Nanobody design against a DUF4325 domain-containing protein

The target is a DUF4325 domain-containing protein from unclassified Methanimicrococcus.

Target sequence: MIIQAKNYISTGFGSNDAKTISNLIDDLLRKEESVTIDFSGIDFYCTYFFNRGFTFRLDTMSQEEYDSKIKIIGLNKTGTAAYNLSYDNSVDYFKIPFEMRKARNEEIAELVEELIN

Starting nanobody binder, numbered sequentially along the chain: QVQLVETGGGLVQAGGSLRLSCVASGGTISKYEFGWFRQAPGKERDFVAGITGRSGKTYYQDSVKGRFTISRDNAKNTVYLQMNSLKPEDTAVYYCKATKLNLSDYFDSYNVWGRGTLVTVSS

The two are predicted to dock like this:
């Protein structure tokens, strides 16, 4: 099943857009064995969008399972680079034990708090 | 840019010990998170041990707990893996990974890998 991302989101870099696409993928995968998202017509991307919309799923899916169920087409050059970086980072991230990943997140929150204060 | 070189690999009898070093250059390693990973022939690269950048907390794969110790020496810009009670199943290429945390997204971190050092444990 092929879904046009531009019908649901405006960009590939906002938190709301990431949540919208993530919920759509979840709904479709309840009904379909796979989903293809076509990003034609979307020009702006960041790794955060792909982290939260797509590649976080590598926590519970193998790379083989993820690649078979979730397909992306129509990315421009910057979107392709952002997706590939998101994918590679997520593979590395989810190989780290959960408790260590949790500690990393706490350290990031501490650093952000120090910069604000 | 930080660059990593692993040393200390070699051949050792089962029950023996080795100390691996990951020497960083091109920057200081304070506040970097570090991990040791290993890849046996025909297998995926797997986590072995990790140490957080700020708190210095350590984490281990279950199969190495009590036998391996990760530590860091910021003055020497070096991270260590002390491997005791080595077993033939510990035979692998061992890789050091450094991670610089990204404040905008917590798993959007900058990763640097070393070239690896071979550890062979004979029975």

All structures and binding outcomes here are computed predictions, not measurements.

Q: The binder takes arginine in place of Ile51, tyrosine in place of Ser55 and phenylalanine in place of Tyr106. Ile51 grazes target Met100, Ser55 hydrogen-bonds to target Glu107, and Tyr106 contacts target Arg52, Tyr93 and Asn105. Is predicted binding more or less avid?

A: Apparently neither, so the starting design remains the running best. Arg51 still only grazes, Tyr55 reaches target Glu110, and Phe106 loses most contact. Gains and losses may cancel.

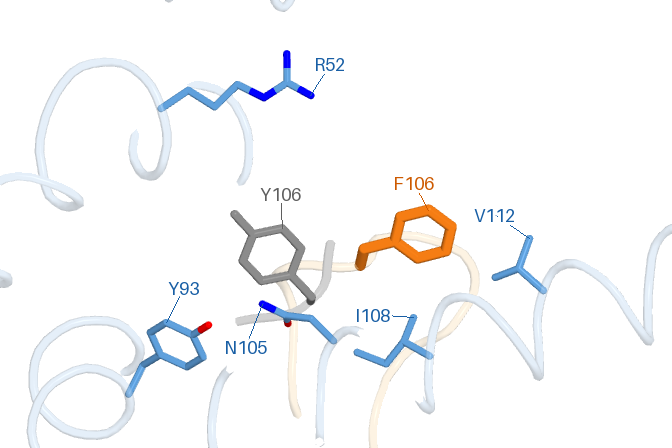
Phenylalanine in place of Tyr106 near target Arg52 and Tyr93, with the old side chain gray, the new orange and target residues blue. In every panel, a dashed line is a polar contact in that particular model; a bond that most other predictions lack is treated as absent in the text.

Q: Binder Tyr59, in CDR2, rests against target Glu99, Met100 and Ala103. Is the predicted effect of tryptophan in its place positive, negative or null?

A: Strongly negative. No reliable bound arrangement emerges, perhaps because the larger ring does not fit.

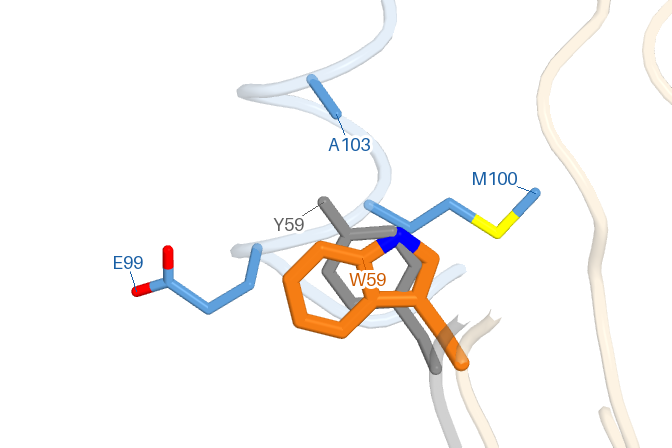
Tryptophan in place of Tyr59, by target Glu99, Met100 and Ala103.

Q: Is binding predicted to improve with arginine in place of Tyr59, leucine in place of Asp105 and glycine in place of Tyr106? Both tyrosines pack against the target, and Asp105, in CDR3, forms a salt bridge with target Arg52.

A: No, it is far worse, with no trustworthy placement of the binder. Losing a charge pair and two aromatic rings together may be too much.

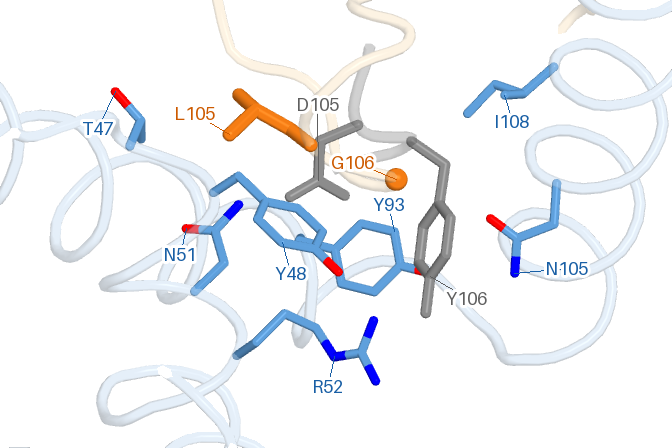
Glycine in place of Tyr106 and leucine in place of Asp105, near target Asn51 and Arg52.

Q: Consider phenylalanine in place of Thr52, alanine in place of Gly53 and isoleucine in place of Phe107. Thr52 hydrogen-bonds to target Glu107, Gly53 brushes it, and Phe107 lies against target Asn51, Ser90 and Tyr93. Is predicted binding tighter, looser or the same?

A: Tighter, and this becomes the running best. Phe52 packs against target Met100, Ala103 and Arg104, while Ala53 makes no lasting contact. Ile107 adds target Asn89 and Phe94, suggesting a branched side chain fits there, though no replacement can take sole credit.

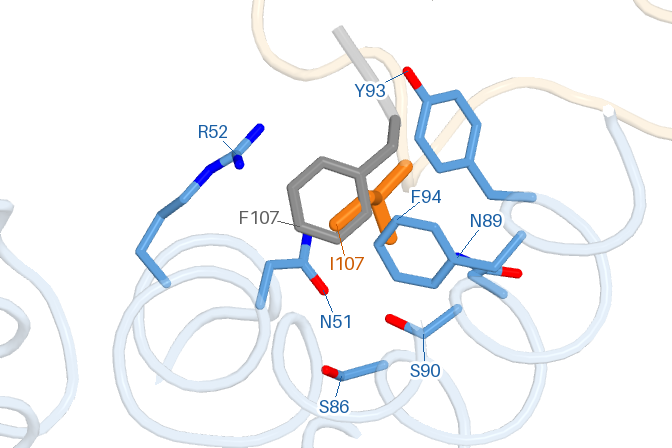
Isoleucine in place of Phe107, among target Asn51, Asn89, Tyr93 and Phe94.

Q: Which way does predicted binding move with isoleucine in place of Leu101, proline in place of Tyr106 and glycine in place of Ser109? In this CDR3, Leu101 touches target Arg104, Tyr106 touches target Tyr93, Asn105 and Ile108, and Ser109 has no steady partner.

A: Downward. Ile101 shifts to target Ile108, Pro106 keeps only target Tyr93, and Gly109 stays unengaged. Reduced packing may be responsible.

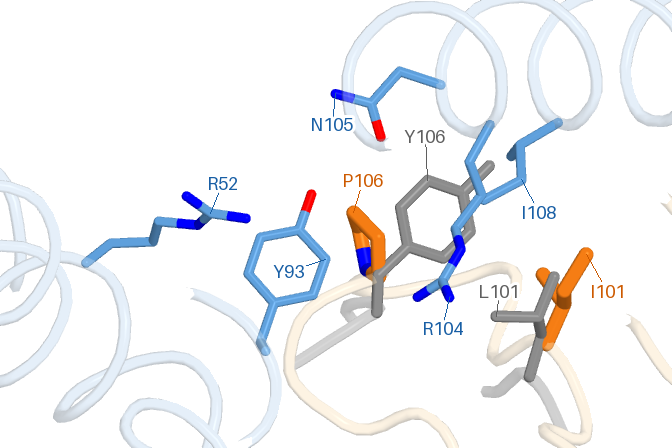
Proline in place of Tyr106 and isoleucine in place of Leu101, near target Tyr93 and Ile108.

Q: Isoleucine in place of Leu101 and proline in place of Tyr106 now come with serine in place of Asn102, which has no steady target contact. Is this design predicted to bind worse than the running best?

A: Yes, much worse. Ile101 touches target Arg104 and Ile108, Ser102 skims the latter, and Pro106 again keeps only target Tyr93. The contacts do not explain so large a drop.

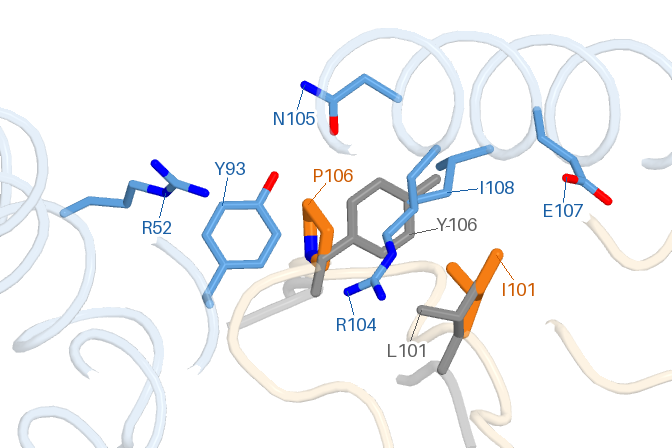
Proline in place of Tyr106 and isoleucine in place of Leu101, near target Tyr93, Arg104 and Ile108.

Q: The binder takes threonine in place of Phe52, proline in place of Leu101 and phenylalanine in place of Ile107. The first two old residues touch target Arg104, and Ile107 sits by target Tyr93 and Phe94. Is predicted binding more or less avid?

A: Less avid, it seems. Thr52 regains its bond to target Glu107, and Pro101 touches target Arg104 and Ile108. Phe107 reaches only target Asn51 and Tyr93, a possible source of the loss.

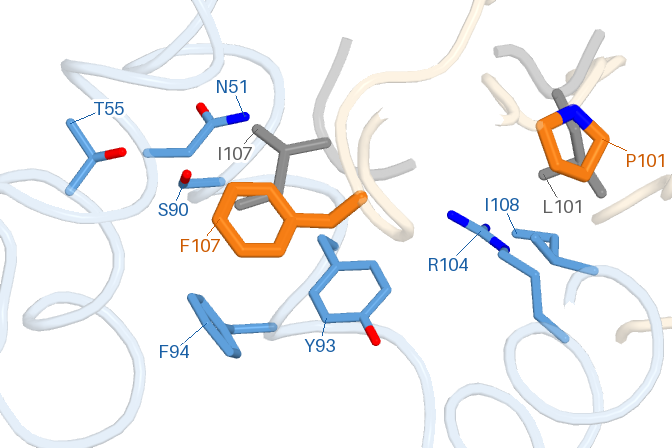
Phenylalanine in place of Ile107 and proline in place of Leu101, near target Tyr93 and Arg104.

Q: Is the predicted effect positive, negative or null for threonine in place of Phe52, isoleucine in place of Leu101 and proline in place of Tyr106? All three old residues pack against the target helix running from Glu99 through Ile108.

A: Positive, giving a new running best. Thr52 and the backbone of binder Arg54 hydrogen-bond to target Glu107, and Ile101 touches target Arg104 and Ile108. Pro106 packs against target Tyr93 and Ile108 and gains a backbone hydrogen bond with target Arg104. This CDR3 pair lost twice alongside Phe52, so its value may depend on how CDR2 sits.

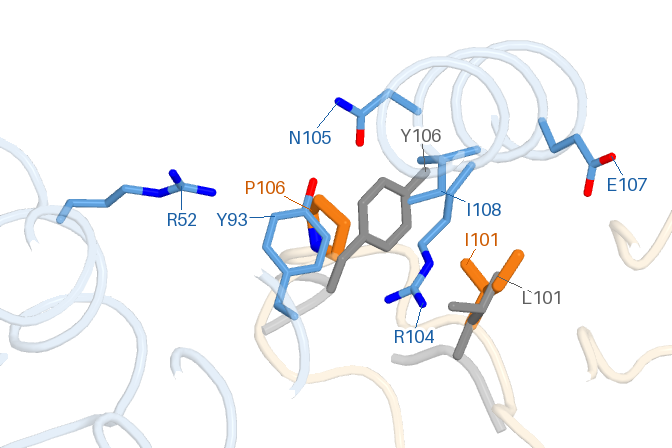
Proline in place of Tyr106 and isoleucine in place of Leu101, by target Arg104, Glu107 and Ile108.

Q: Binder Ser109 now hydrogen-bonds to target Arg104. Is binding predicted to improve with tyrosine in its place?

A: No, it worsens. The ring leans on target Arg104 while binder Ile101 loses touch with that residue, which suggests crowding.

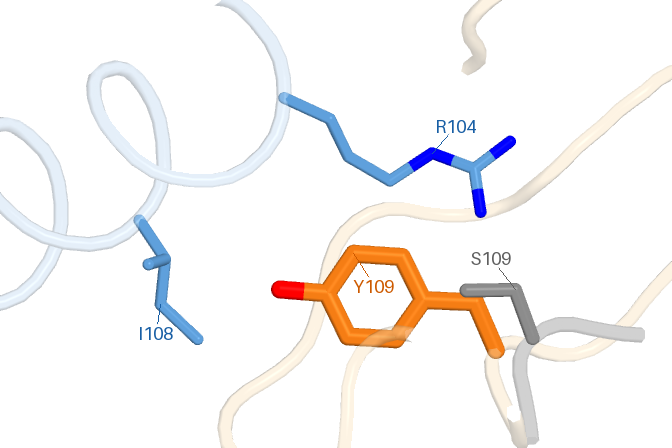
Tyrosine in place of Ser109, beside target Arg104 and Ile108.

Q: Binder Arg54, in CDR2, forms salt bridges with target Glu110 and Glu114 and lies against target Glu107 and Leu111. With lysine in its place, is predicted binding tighter, looser or the same?

A: Looser. Both salt bridges survive, but the packing against target Leu111 goes. Arginine's broad, flat tip probably offers more than charge.

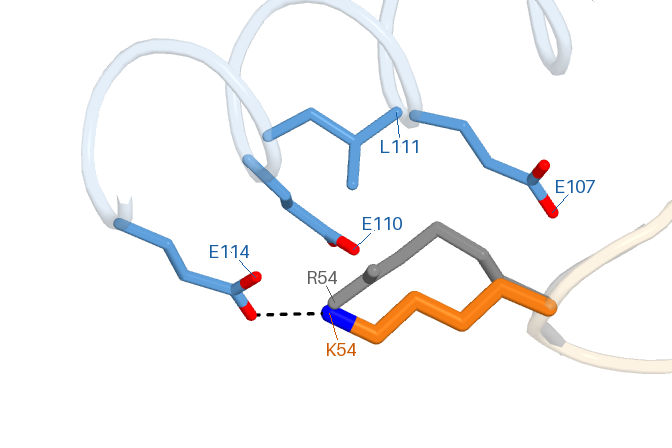
Lysine in place of Arg54, near target Glu110, Leu111 and Glu114.

Q: Which way does predicted binding move with asparagine in place of Thr52, methionine in place of Ile101 and serine in place of Asp108? Thr52 bonds to target Glu107, Ile101 touches target Arg104 and Ile108, and Asp108 hydrogen-bonds to target Thr47, Asn51 and Asn89.

A: Downward. Met101 adds contact with target Glu107, but Asn52 no longer hydrogen-bonds to it, and Ser108 misses target Asn89. The lost bonds may outweigh the extra packing.

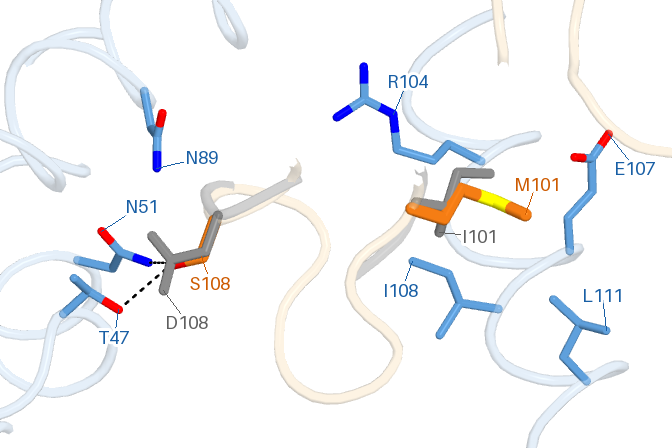
Serine in place of Asp108 and methionine in place of Ile101, near target Asn51, Asn89 and Arg104.

Q: Glycine in place of Ser109 removes the hydroxyl that bonds to target Arg104. Is this design predicted to bind worse than the running best?

A: No, it is better and becomes the running best. Gly109 only brushes target Asn89 and Arg104, while binder Pro106 gains target Asn105. Glycine's small size or backbone freedom may let the loop settle.

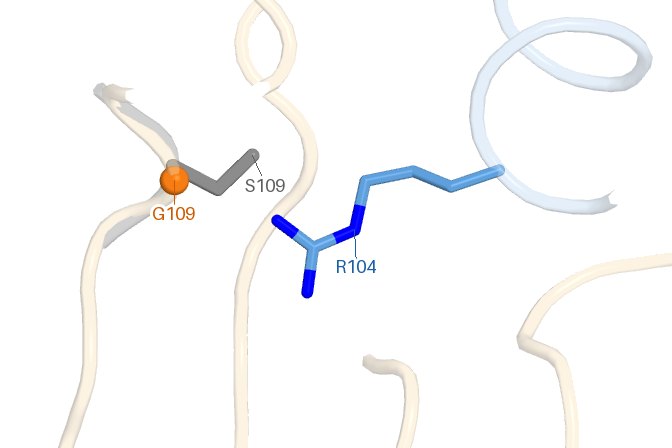
Glycine in place of Ser109, beside target Arg104.

Q: Consider phenylalanine in place of Ile107, asparagine in place of Asp108 and serine in place of Gly109. Ile107 sits by target Tyr93 and Phe94, Asp108 bonds to target Thr47, Asn51 and Asn89, and Gly109 makes little contact. Is predicted binding more or less avid?

A: Far less avid, it seems. Phe107 stops packing against target Asn89 and Ser90, Asn108 loses all of aspartate's hydrogen bonds, and Ser109 adds no contact. The carboxylate may matter, though undoing the helpful glycine probably costs something too.

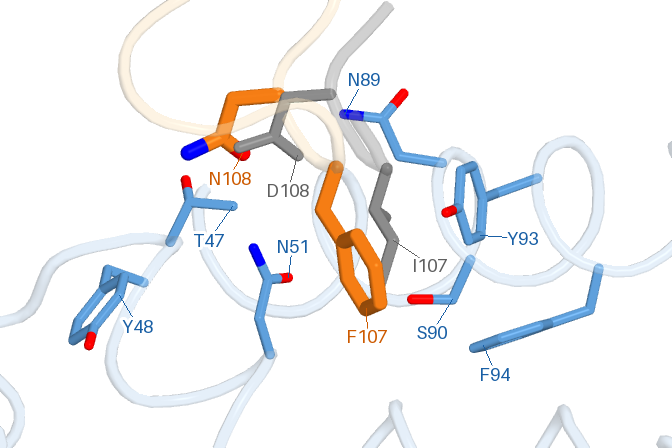
Phenylalanine in place of Ile107 and asparagine in place of Asp108, near target Thr47, Asn51 and Tyr93.

Q: Is the predicted effect positive, negative or null for glycine in place of Ser55, methionine in place of Thr99 and alanine in place of Pro106? Ser55 bonds to target Glu107, Thr99 grazes target Arg104, and Pro106 packs against target Tyr93, Asn105 and Ile108.

A: Negative. Met99 packs against target Arg104, but Gly55 loses its hydrogen bonds and Ala106 loses target Asn105 and Ile108. Either loss could be responsible.

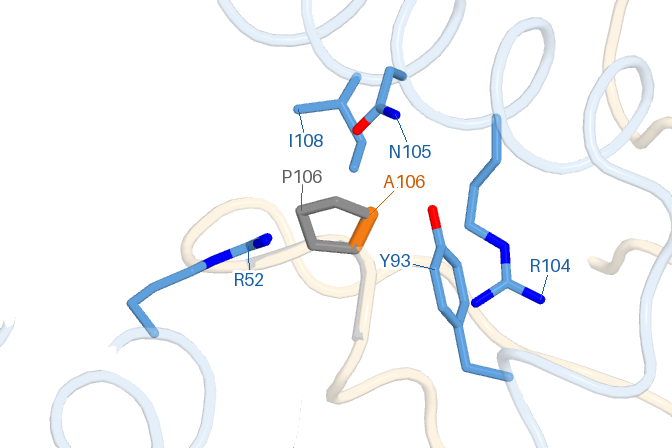
Alanine in place of Pro106, near target Tyr93, Asn105 and Ile108.

Q: Is binding predicted to improve with aspartate in place of Ser104, phenylalanine in place of Ile107 and asparagine in place of Asp108? Ser104 skims target Tyr48, and the other two both contact target Asn51 and Asn89.

A: No, it is far worse. Asp104 finds no steady partner, Phe107 reaches target Phe56 but loses target Asn89 and Ser90, and Asn108 bonds only to target Thr47. With Gly109 kept this time, suspicion falls on the Phe107 and Asn108 pair.

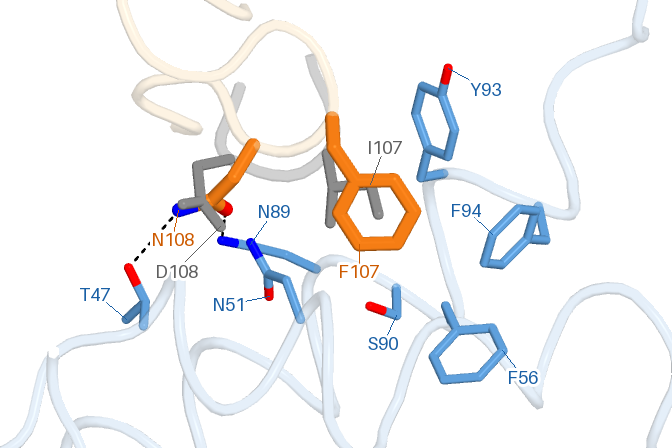
Phenylalanine in place of Ile107 and asparagine in place of Asp108, near target Thr47, Phe56 and Asn89.

Q: The binder takes glutamine in place of Glu33, tyrosine in place of Pro106 and glycine in place of Ile107. Glu33, in CDR1, forms a salt bridge with target Arg104, and the other two pack against target Tyr93. Is predicted binding tighter, looser or the same?

A: Looser. Gln33 keeps contact but loses the charge pair. Tyr106 takes over Ile107's site, leaving Gly107 to graze target Arg104. The lost bridge or the rearranged loop could explain it.

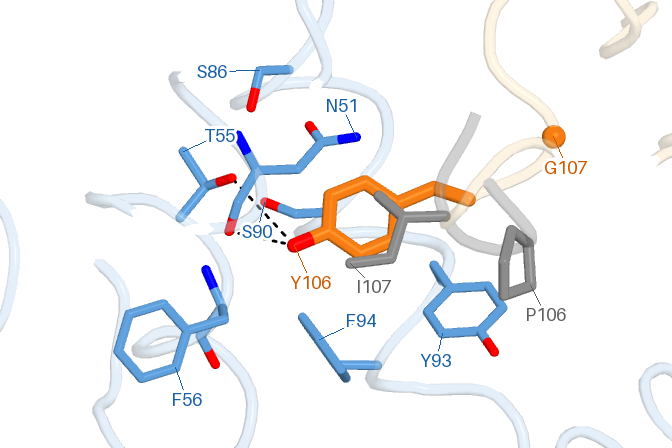
Tyrosine in place of Pro106 and glycine in place of Ile107, near target Asn51, Tyr93 and Phe94.

Q: Which way does predicted binding move with serine in place of Tyr59, which covers target Glu99, Met100 and Ala103?

A: Nowhere much, so the running best stands. Ser59 keeps only target Met100, while binder Lys97 gains a salt bridge with target Asp92. The ring appears dispensable.

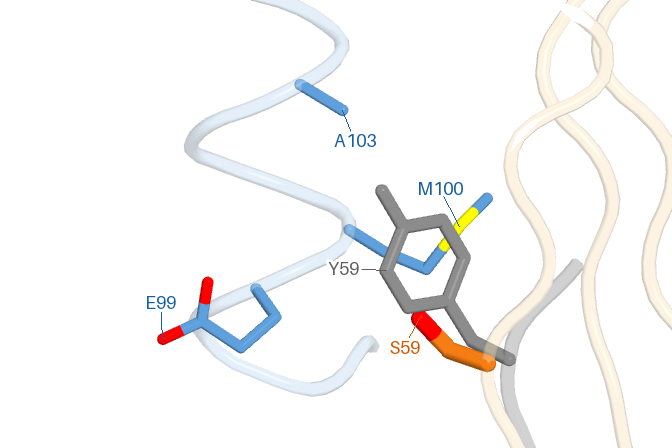
Serine in place of Tyr59, by target Glu99, Met100 and Ala103.

Q: Binder Pro106 packs against target Tyr93, Asn105 and Ile108, and its backbone bonds to target Arg104. With isoleucine in its place, is the design predicted to bind worse than the running best?

A: Yes, far worse. Ile106 keeps all those contacts, so they do not explain the result. This version of the loop may rely on proline's constrained backbone.

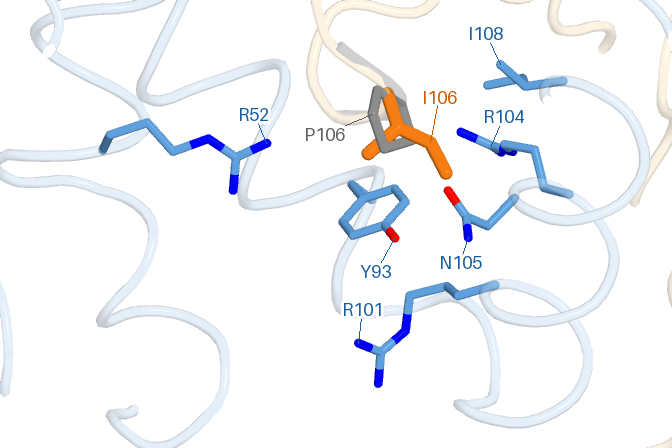
Isoleucine in place of Pro106, among target Tyr93, Arg104, Asn105 and Ile108.

Q: With asparagine in place of Tyr59, the ring over target Glu99, Met100 and Ala103, is predicted binding more or less avid?

A: Apparently neither, and tyrosine stays. Asn59 touches only target Met100, and new salt bridges elsewhere may compensate. This position seems to tolerate shrinking better than enlargement.

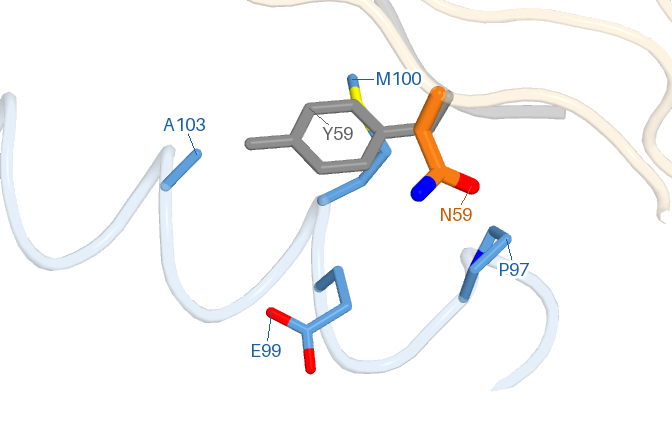
Asparagine in place of Tyr59, near target Glu99, Met100 and Ala103.

The best design overall carries Ala53, Ile101, Pro106, Ile107 and Gly109, with Thr52 restored. It is predicted to bind far better than the starting design, through a confidently modelled interface.

Final binder sequence: QVQLVETGGGLVQAGGSLRLSCVASGGTISKYEFGWFRQAPGKERDFVAGITARSGKTYYQDSVKGRFTISRDNAKNTVYLQMNSLKPEDTAVYYCKATKINLSDPIDGYNVWGRGTLVTVSS

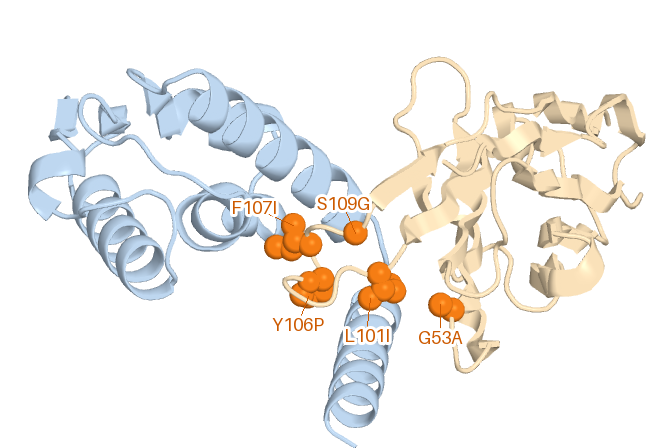
The final complex, target pale blue and binder pale orange, with side chains that differ from the start as orange spheres.

In CDR2, the predictions favor small hydroxyl side chains at binder positions 52 and 55 to hydrogen-bond with target Glu107. They favor arginine over lysine at 54, spanning target Glu110, Leu111 and Glu114. Position 59 accepts tyrosine, serine or asparagine, but tryptophan is best avoided.

In CDR3, the favored binder has isoleucine at 101 against target Arg104 and Ile108, proline rather than isoleucine at 106, and isoleucine at 107 beside target Tyr93 and Phe94. Position 109 prefers glycine and disfavors bulk. The best design also keeps three acidic residues: Glu33 for target Arg104, Asp105 for target Arg52, and Asp108 for target Thr47, Asn51 and Asn89. These were replaced only in combinations, so their individual worth is uncertain, but the predictions favor keeping them and weigh heavily against pairing Phe107 with Asn108.